# Case Study: A Nanobody against a DsrE Family Protein

The target is a DsrE family protein from the Terrabacteria group.

Target sequence: MNKNELNVLWTNGDPITSEHFLLLYTINAQKRGWFDQVNIIVWGSPAKLIIENKRIQELVKEAMAIGVNVSGCLHCAQELGVDKELEAMGIKLEYKGIPLTELIKGDHKLITI

The binder is a nanobody. Residues in both proteins are numbered sequentially along the chains shown.

Starting binder sequence: QVQLVESGGSLVQPGGSLRLSCAASGRRVSRLTLGWFRQAPGKEREFVAAILWSDGETNYADSAKGRFTLSRDNTKNTVYLQMNSLKPDDTAVYYCAAVFAKVLVTEERYYYYWGQGTQVTVSS

Backbone model:
């Protein structure tokens, strides 16, 4: 089923790019059926952006509500001090080194924003 | 790429029954969450019921529970809303809506595709 799945590695902490590209595109891609499943992997400064920016947080909740899978890097979230807040939102945190490597090496659609 | 066409709205007496239909056409309609909403004159549009096409799981608003039943016909790509024990408060334009989601969403802002609506009037 990875044939029609989109994986987005979210590393850009800029709120303009995060709202007007990443979240706009992923929400619409799911809603309009452009992909069967959209997955977002939060890694780096966006972990703090989600917690600190109400507009970004609202859009992440909208994405999750329509079935976009949102997960993040546990180590990064712990270093940034936001792991508990992200888990409270329902964002699954785990060590992501091996899963990301498998996405890169495998037959998967992966973009980085 | 998805079109929704409602039908079956009419005038009925209180206590009566009515079946609404929503025919879906387009790509991958079996992956839709399909919902019914209604809007009475001067009121906000409100959620009535939703069905996840893939497994038939349903969710009903409190006002619909026990009186309304969703069903689907996969060969016709059609969802039915059977409305029993109709009351004047059920008078509204009923809208079929849909979204590619894996969950039963109940808020209209999550729905992307919309039909044109069908009028249901419950009056003596």
């Amino acid at each position: 089923m990875n044939k029609n799945e989109l994986n987005v590695l979210w590393t850009n902490g800029d709120p303009i790019t995060s709202e007007h590209f990443l979240l706009l595109y992923t929400i619409n891609a799911q809603k309009r059926g452009w992909f069967d499943q959209v997955n977002i992997i939060v890694w780096g400064s966006p972990a703090k952006l989600i917690i600190e920016n109400k507009r970004i947080q609202e859009l992440v909740k909208e994405a999750m509500a329509i079935g976009v899978n949102v997960s993040g890097c546990l180590h990064c979230a712990q270093e940034l001090g936001v792991d508990k807040e992200l888990e409270a939102m329902g964002i699954k945190l785990e060590y992501k080194g091996i899963p990301l490597t498998e996405l890169i090496k495998g037959d998967h659609k992966l973009i980085t924003i | 790429q998805v079109q929704l066409v409602e039908s079956g709205g009419s005038l009925v007496q209180p206590g009566g029954s009515l079946r609404l239909s929503c025919a879906a056409s387009g790509r991958r309609v079996s992956r839709l969450t399909l919902g019914w909403f209604r809007q009475a004159p001067g009121k906000e549009r409100e959620f009535v019921a939703a069905i996840l096409w893939s497994d038939g799981e349903t969710n009903y608003a409190d006002s619909a529970k026990g009186r309304f039943t969703l069903s689907r016909d996969n060969t016709k790509n059609t969802v039915y809303l059977q409305m029993n024990s109709l009351k004047p408060d059920d008078t509204a334009v009923y809208y079929c809506a849909a979204v590619f989601a894996k969950v039963l969403v109940t808020e209209e802002r999550y729905y992307y595709y919309w039909g044109q609506g069908t009028q249901v009037t419950v009056s003596s």

Every structure and every binding outcome below was computed; none of these binders was made or tested in a laboratory.

## Trial 1: Arginine 28 to leucine, arginine 31 to glycine

Applied to the starting design, the first parent, arginine 28 to leucine with arginine 31 to glycine was predicted to be detrimental to binding the target. The parent was kept. Both arginines sat in the binder's first CDR loop, and each formed a salt bridge with the target's Asp36; Arg31 also lay against that residue. Neither replacement was placed with confidence by the model. The likely reason is charge: leucine and glycine are both uncharged, so neither could form a salt bridge with an aspartate.

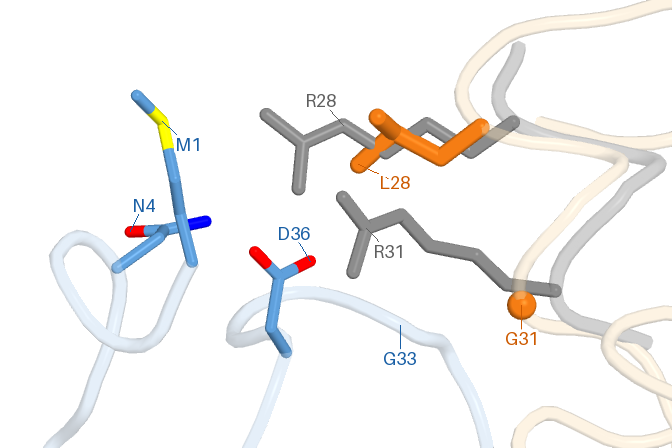
Arginine 28 to leucine and arginine 31 to glycine, with the old side chains in gray, the new ones in orange and target residues including Asp36 and Gly33 in blue. These views use one predicted model apiece and draw its polar contacts as dashes; the text goes by what most predictions agree on, which may be fewer bonds.

## Trial 2: Valine 99 to leucine, phenylalanine 100 to histidine, tyrosine 112 to aspartate

These three edits, all in the third CDR loop, were predicted to make the binder bind the target worse, and the parent stayed in place. In the parent, Val99 rested on the target's Lys31. Phe100 covered Lys31, Arg32 and Gly33, while its backbone hydrogen-bonded to Gln30 and to the backbone of Lys31. Tyr112 packed against Arg32 and hydrogen-bonded to it. The new contacts could not be read reliably. Histidine is smaller and more polar than phenylalanine, and aspartate has no ring to lay against Arg32, which may have outweighed its favorable charge. The trial could not say how much each edit mattered.

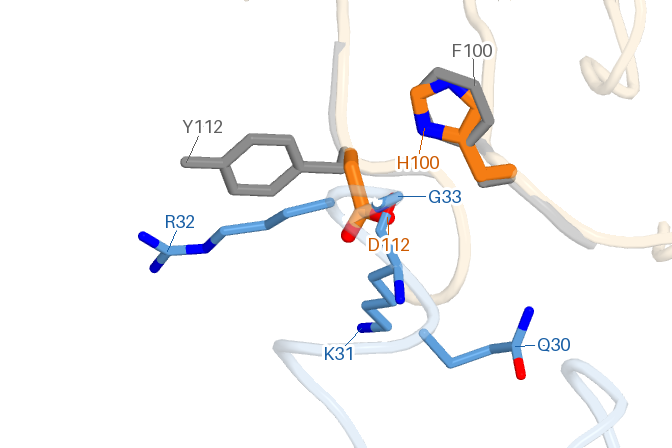
Phenylalanine 100 to histidine and tyrosine 112 to aspartate, laid onto the earlier pose, near target residues Gln30, Lys31, Arg32 and Gly33.

## Trial 3: Arginine 31 to tryptophan, tyrosine 112 to arginine, tyrosine 113 to phenylalanine

Benchmarked against the parent, the variant carrying these three edits ranked lower for predicted binding and was set aside. Arg31 had paired with the target's Asp36, Tyr112 had packed on and hydrogen-bonded to Arg32, and the side chain of Tyr113 had hydrogen-bonded to the backbone of Arg32. None of the substitutes settled into a trustworthy position. Polarity and charge offer a plausible account: tryptophan cannot replace a salt bridge, arginine at 112 brings positive charge toward a positive target residue, and phenylalanine lacks the hydroxyl of tyrosine. The three effects could not be separated.

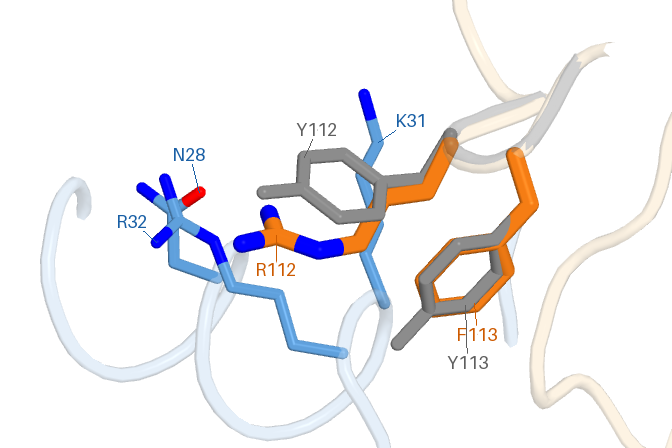
Tyrosine 112 to arginine and tyrosine 113 to phenylalanine, laid onto the earlier pose, near target residues Asn28, Lys31 and Arg32.

## Trial 4: Phenylalanine 100 to proline, tyrosine 112 to glutamate

The interaction made by this double variant was predicted to lose strength against the parent, which was retained. Phe100 had supplied a broad nonpolar surface over the target's Lys31, Arg32 and Gly33, and Tyr112 had both packed on and hydrogen-bonded to Arg32. The model gave no dependable placement for either new residue. Glutamate might have been expected to attract Arg32, but any such gain apparently did not make up for the loss of two aromatic rings.

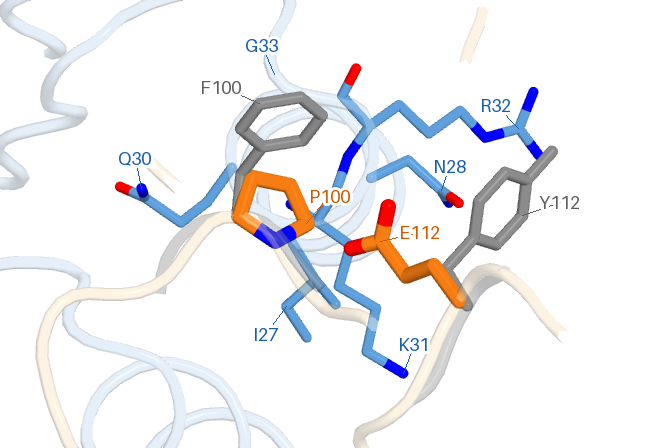
Phenylalanine 100 to proline and tyrosine 112 to glutamate, laid onto the earlier pose, near target residues including Gln30, Lys31, Arg32 and Gly33.

## Trial 5: Phenylalanine 100 to glutamine, arginine 109 to asparagine

Putting glutamine at 100 and asparagine at 109 was expected to make binding weaker, so the parent did not change. Phe100 had covered Lys31, Arg32 and Gly33 on the target. Arg109, later in the same CDR loop, had touched Lys31 only through a backbone hydrogen bond. The contacts of both replacements remained uncertain. Glutamine is polar and has no ring, making it a poor substitute for phenylalanine's nonpolar surface, though a contribution from position 109 could not be excluded.

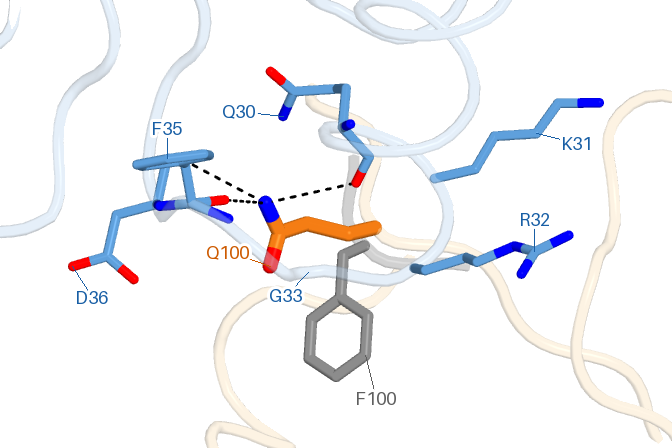
Phenylalanine 100 to glutamine, near target residues including Gln30, Lys31, Arg32 and Gly33.

## Trial 6: Arginine 31 to serine, phenylalanine 100 to leucine

Following arginine 31 to serine and phenylalanine 100 to leucine, the binder was predicted to bind the target more weakly, and the parent was kept. The edits touched two separate parts of the interface: the salt bridge from Arg31 to the target's Asp36, and the packing of Phe100 over Lys31, Arg32 and Gly33. The new side chains had no well-defined positions in the model. Serine carries no charge to pair with Asp36, and leucine, though nonpolar, is smaller than phenylalanine and not aromatic. Either change could have contributed.

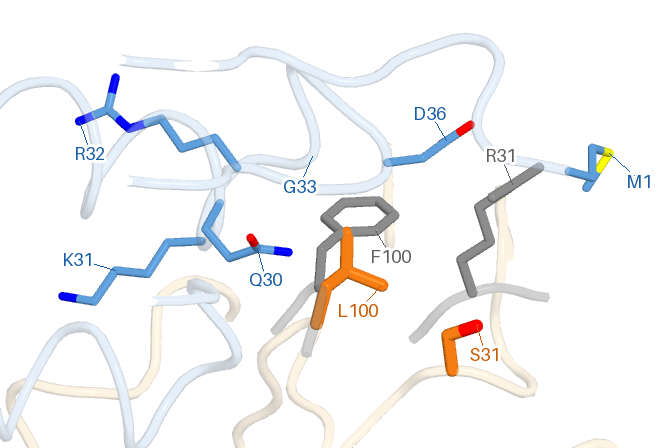
Arginine 31 to serine and phenylalanine 100 to leucine, near target residues including Lys31, Arg32, Gly33 and Asp36.

## Trial 7: Valine 99 to leucine, alanine 101 to serine, lysine 102 to arginine

Applied to the parent, this trio in the third CDR loop was predicted to be strongly beneficial for binding the target, and the variant became the new parent. Leu99 reached both Lys31 and Ile66 of the target, where Val99 had met only Lys31. Ala101 had packed on Ile66; Ser101 instead used its side chain to hydrogen-bond to that residue's backbone. Lys102 had hydrogen-bonded to Gln37, whereas Arg102 made only slight contact with Asp36 and Gln37. Nearby, Val103 now also met Gly67 and Tyr112 also met Lys31, while Arg109 lost its backbone hydrogen bond to Lys31. Leucine's larger nonpolar side chain and serine's polarity fit the gained contacts, but the benefit belonged to the set.

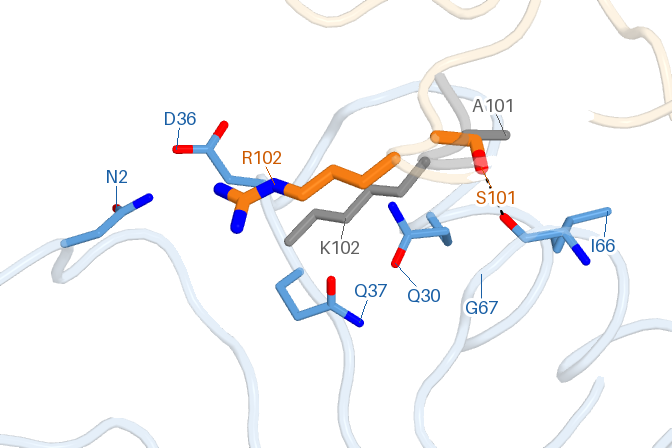
Alanine 101 to serine and lysine 102 to arginine, near target residues including Asp36, Gln37, Ile66 and Gly67.

## Trial 8: Threonine 33 to asparagine, serine 54 to arginine

With asparagine at 33 and arginine at 54, the binder was predicted to bind the target better, and this version became the parent. Residue 33 lies in the first CDR loop and residue 54 in the second. Neither had a lasting contact with the target before or after the edit. The one recorded difference was elsewhere: binder Arg102 now packed against the target's Gln37. That modest change does not clearly explain the result.

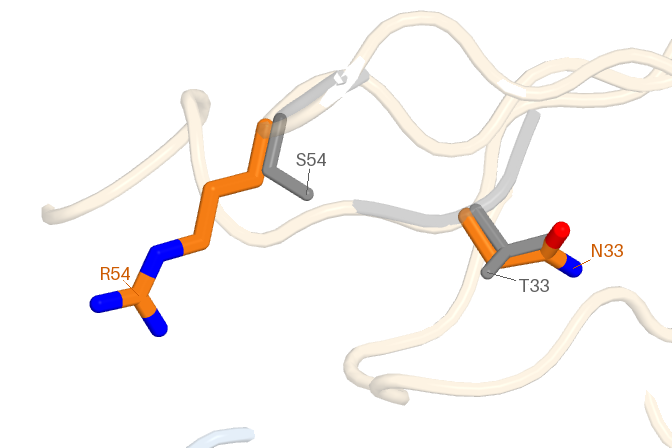
Threonine 33 to asparagine and serine 54 to arginine, with no target residue close enough to be drawn.

## Trial 9: Valine 103 to leucine, arginine 109 to threonine

Benchmarked against the parent, this variant ranked far lower for predicted binding, and the parent held. Val103 had fitted against the target's Ile66 and Gly67, while Arg109 had made only a marginal contact with Lys31. Neither new side chain could be located with assurance. Leucine is also nonpolar but larger than valine, so a snug fit at 103 may have been disturbed. The accompanying edit at 109 leaves that unproven.

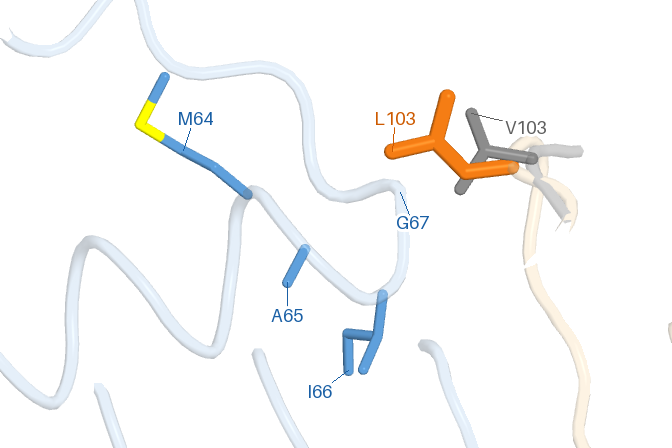
Valine 103 to leucine, laid onto the earlier pose, near target residues Met64, Ala65, Ile66 and Gly67.

## Trial 10: Serine 101 to histidine, tyrosine 113 to glycine

The interaction made by this variant was predicted to lose a great deal of strength against the parent, which remained unchanged. Ser101 had hydrogen-bonded through its side chain to the backbone of the target's Ile66. Tyr113 had done the same with the backbone of Arg32, and also packed on that residue. The replacements were not modelled clearly enough to show what they touched. Histidine is polar but much bulkier than serine, and glycine has no side chain to do tyrosine's work; both edits are plausible causes.

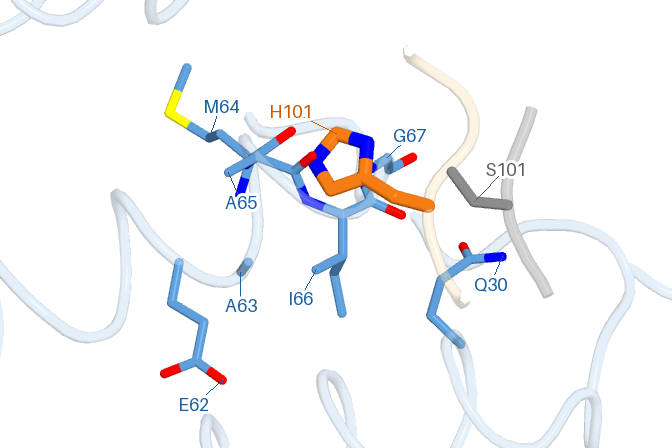
Serine 101 to histidine, laid onto the earlier pose, near target residues including Glu62, Ala65, Ile66 and Gly67.

## Trial 11: Arginine 31 to tryptophan, phenylalanine 100 to tyrosine, arginine 109 to serine

Adding these three edits was expected to make binding much weaker, and the parent was not replaced. Arg31 still held its salt bridge with the target's Asp36, Phe100 still covered Lys31, Arg32 and Gly33, and Arg109 only grazed Lys31. The model left all three new residues unresolved. Loss of the positive charge at 31 is a likely contributor. Tyrosine keeps an aromatic ring but adds a polar hydroxyl, and its own effect could not be isolated here.

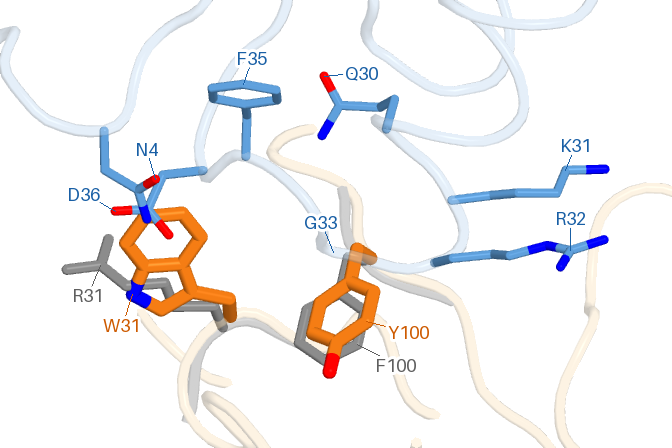
Arginine 31 to tryptophan and phenylalanine 100 to tyrosine, laid onto the earlier pose, near target residues including Lys31, Arg32, Gly33 and Asp36.

## Trial 12: Leucine 99 to valine, serine 101 to isoleucine

Following leucine 99 to valine and serine 101 to isoleucine, the binder was predicted to bind the target much more weakly, so the parent stood. Leu99 had packed on the target's Lys31 and Ile66, and Ser101 had hydrogen-bonded to the backbone of Ile66. The replacements' contacts were too uncertain to interpret. Valine offers less nonpolar surface than leucine, and isoleucine cannot form a side-chain hydrogen bond, so both edits may have weakened the contact around Ile66.

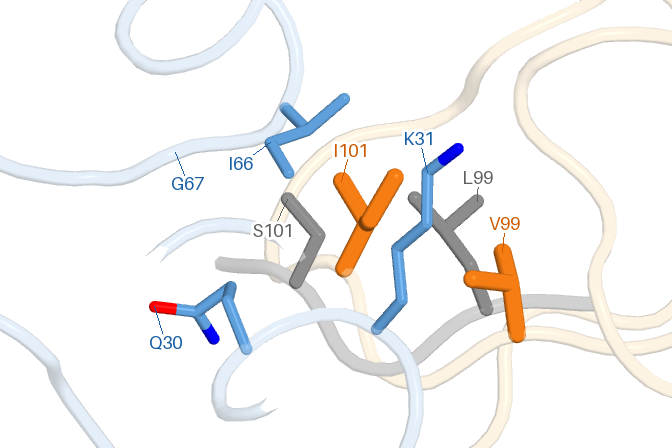
Leucine 99 to valine and serine 101 to isoleucine, near target residues Gln30, Lys31, Ile66 and Gly67.

## Trial 13: Tryptophan 53 to methionine, glutamate 108 to alanine

Applied to the parent, tryptophan 53 to methionine with glutamate 108 to alanine was predicted to be beneficial for binding the target, and the result became the parent. Residue 53 is in the second CDR loop and residue 108 in the third; neither had a stable target contact before or after. Arg102 even lost its packing on the target's Gln37. The contacts therefore do not explain the improvement.

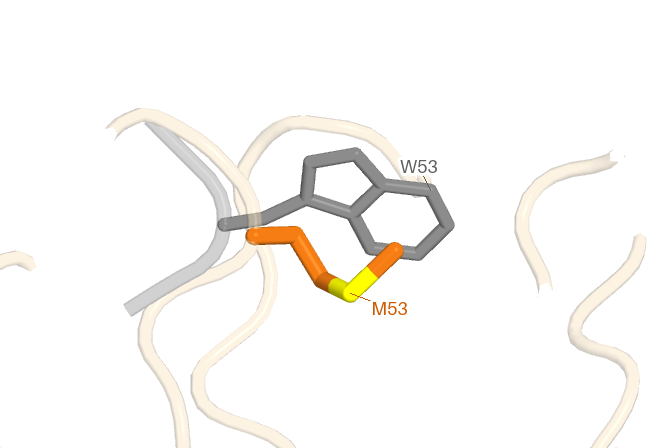
Tryptophan 53 to methionine, with no target residue close enough to be drawn.

## Trial 14: Serine 101 to tyrosine, tyrosine 110 to phenylalanine

With tyrosine at 101 and phenylalanine at 110, the binder was predicted to bind the target far worse, and the parent was retained. Ser101 had hydrogen-bonded to the backbone of the target's Ile66. Tyr110 had packed on Glu62, Ala65 and Ile66, with its backbone hydrogen-bonded to Lys31. No reliable arrangement emerged for the new side chains. Tyrosine is far larger than serine, which may have crowded position 101; the share due to losing the hydroxyl at 110 is unknown.

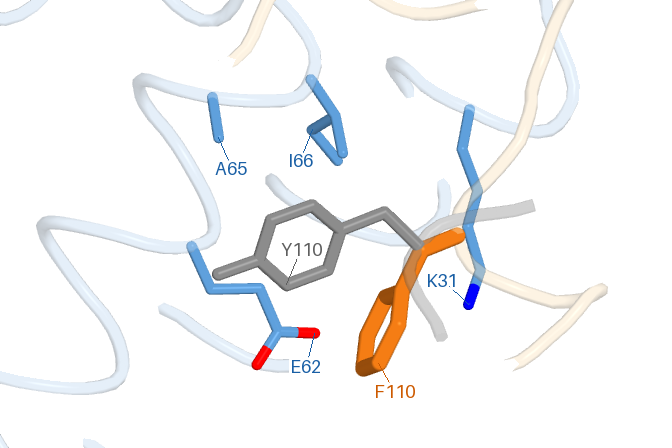
Tyrosine 110 to phenylalanine, near target residues Lys31, Glu62, Ala65 and Ile66.

## Trial 15: Phenylalanine 100 to leucine, arginine 102 to tyrosine, tyrosine 112 to isoleucine

Benchmarked against the parent, this triple variant ranked far lower for predicted binding and was not carried forward. Phe100 had covered the target's Lys31, Arg32 and Gly33. Arg102 had only brushed Glu5, Asp36 and Gln37, and Tyr112 had packed on Lys31 and Arg32 while hydrogen-bonding to Arg32. The new contacts were again poorly defined. Two aromatic rings were exchanged for smaller aliphatic side chains, a probable but unseparated part of the loss.

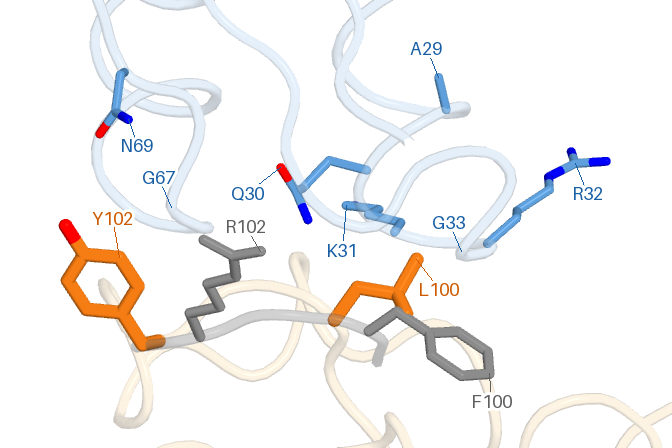
Phenylalanine 100 to leucine and arginine 102 to tyrosine, laid onto the earlier pose, near target residues including Gln30, Lys31, Arg32 and Gly33.

## Trial 16: Arginine 102 to glutamate, tyrosine 110 to aspartate

The interaction made by this variant was predicted to lose much of its strength against the parent, which was kept. Arg102 had lain at the edge of Glu5, Asp36 and Gln37 on the target, and Tyr110 had packed on Glu62, Ala65 and Ile66. Neither acidic replacement had a confident position. Charge is the likely problem: both edits brought negative charge toward target acids, and aspartate also removed the ring at 110.

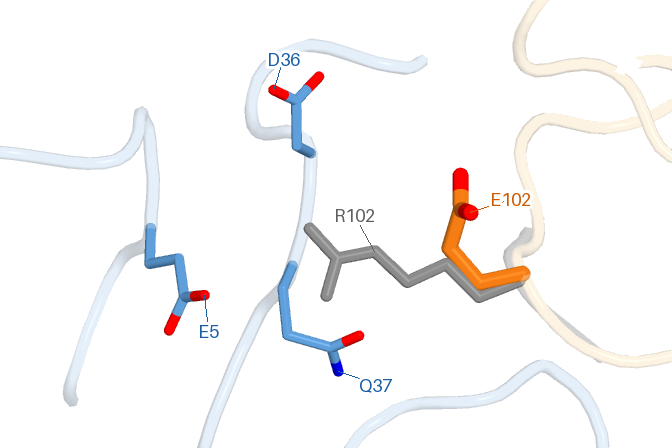
Arginine 102 to glutamate, laid onto the earlier pose, near target residues Glu5, Asp36 and Gln37.

## The best design

The best design was the variant from trial 13, carrying the edits of trials 7, 8 and 13. It was predicted to bind far better than the starting design, through an interface modelled with moderate confidence.

Final binder sequence: QVQLVESGGSLVQPGGSLRLSCAASGRRVSRLNLGWFRQAPGKEREFVAAILMRDGETNYADSAKGRFTLSRDNTKNTVYLQMNSLKPDDTAVYYCAALFSRVLVTEARYYYYWGQGTQVTVSS

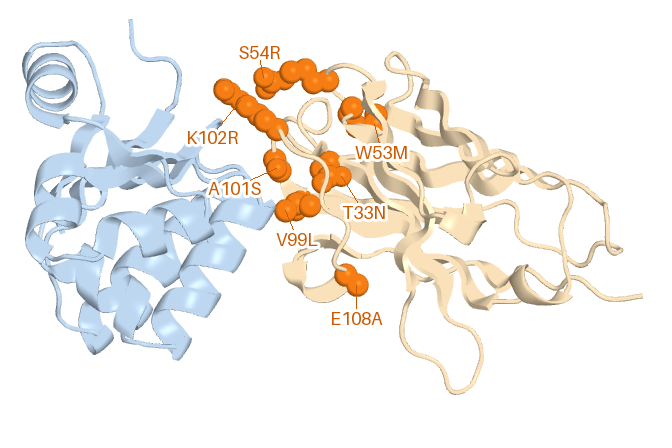
The whole final complex, with the target in pale blue, the binder in pale orange and the side chains that differ from the start as orange spheres.

## What this target wants from a binder

The predictions favor positive charge opposite the target's Asp36. Arg28 and Arg31 both supplied it, and every trial that removed Arg31 ranked lower, though always with other edits. Position 102 also seems better suited to a basic residue than to tyrosine or glutamate.

Over Lys31, Arg32 and Gly33, they favor phenylalanine at 100 and tyrosine at 112. No substitute at either position succeeded, including tyrosine at 100 and both acids at 112, but none was tested alone. Tyr113 may help, although its evidence is equally mixed.

Around Ile66, the favored pattern is leucine at 99, small and polar serine at 101, valine at 103 and tyrosine at 110. Bulky residues at 101 are best avoided, as is acid at 110. Leucine at 99 was not sufficient by itself: it also appeared in the losing set of trial 2.

Arg109 is a less certain case, since its contact was slight and its replacements never stood alone. Finally, the gains that came with edits at 33, 54, 53 and 108 suggest that positions away from the target deserve testing, even when contacts cannot say why.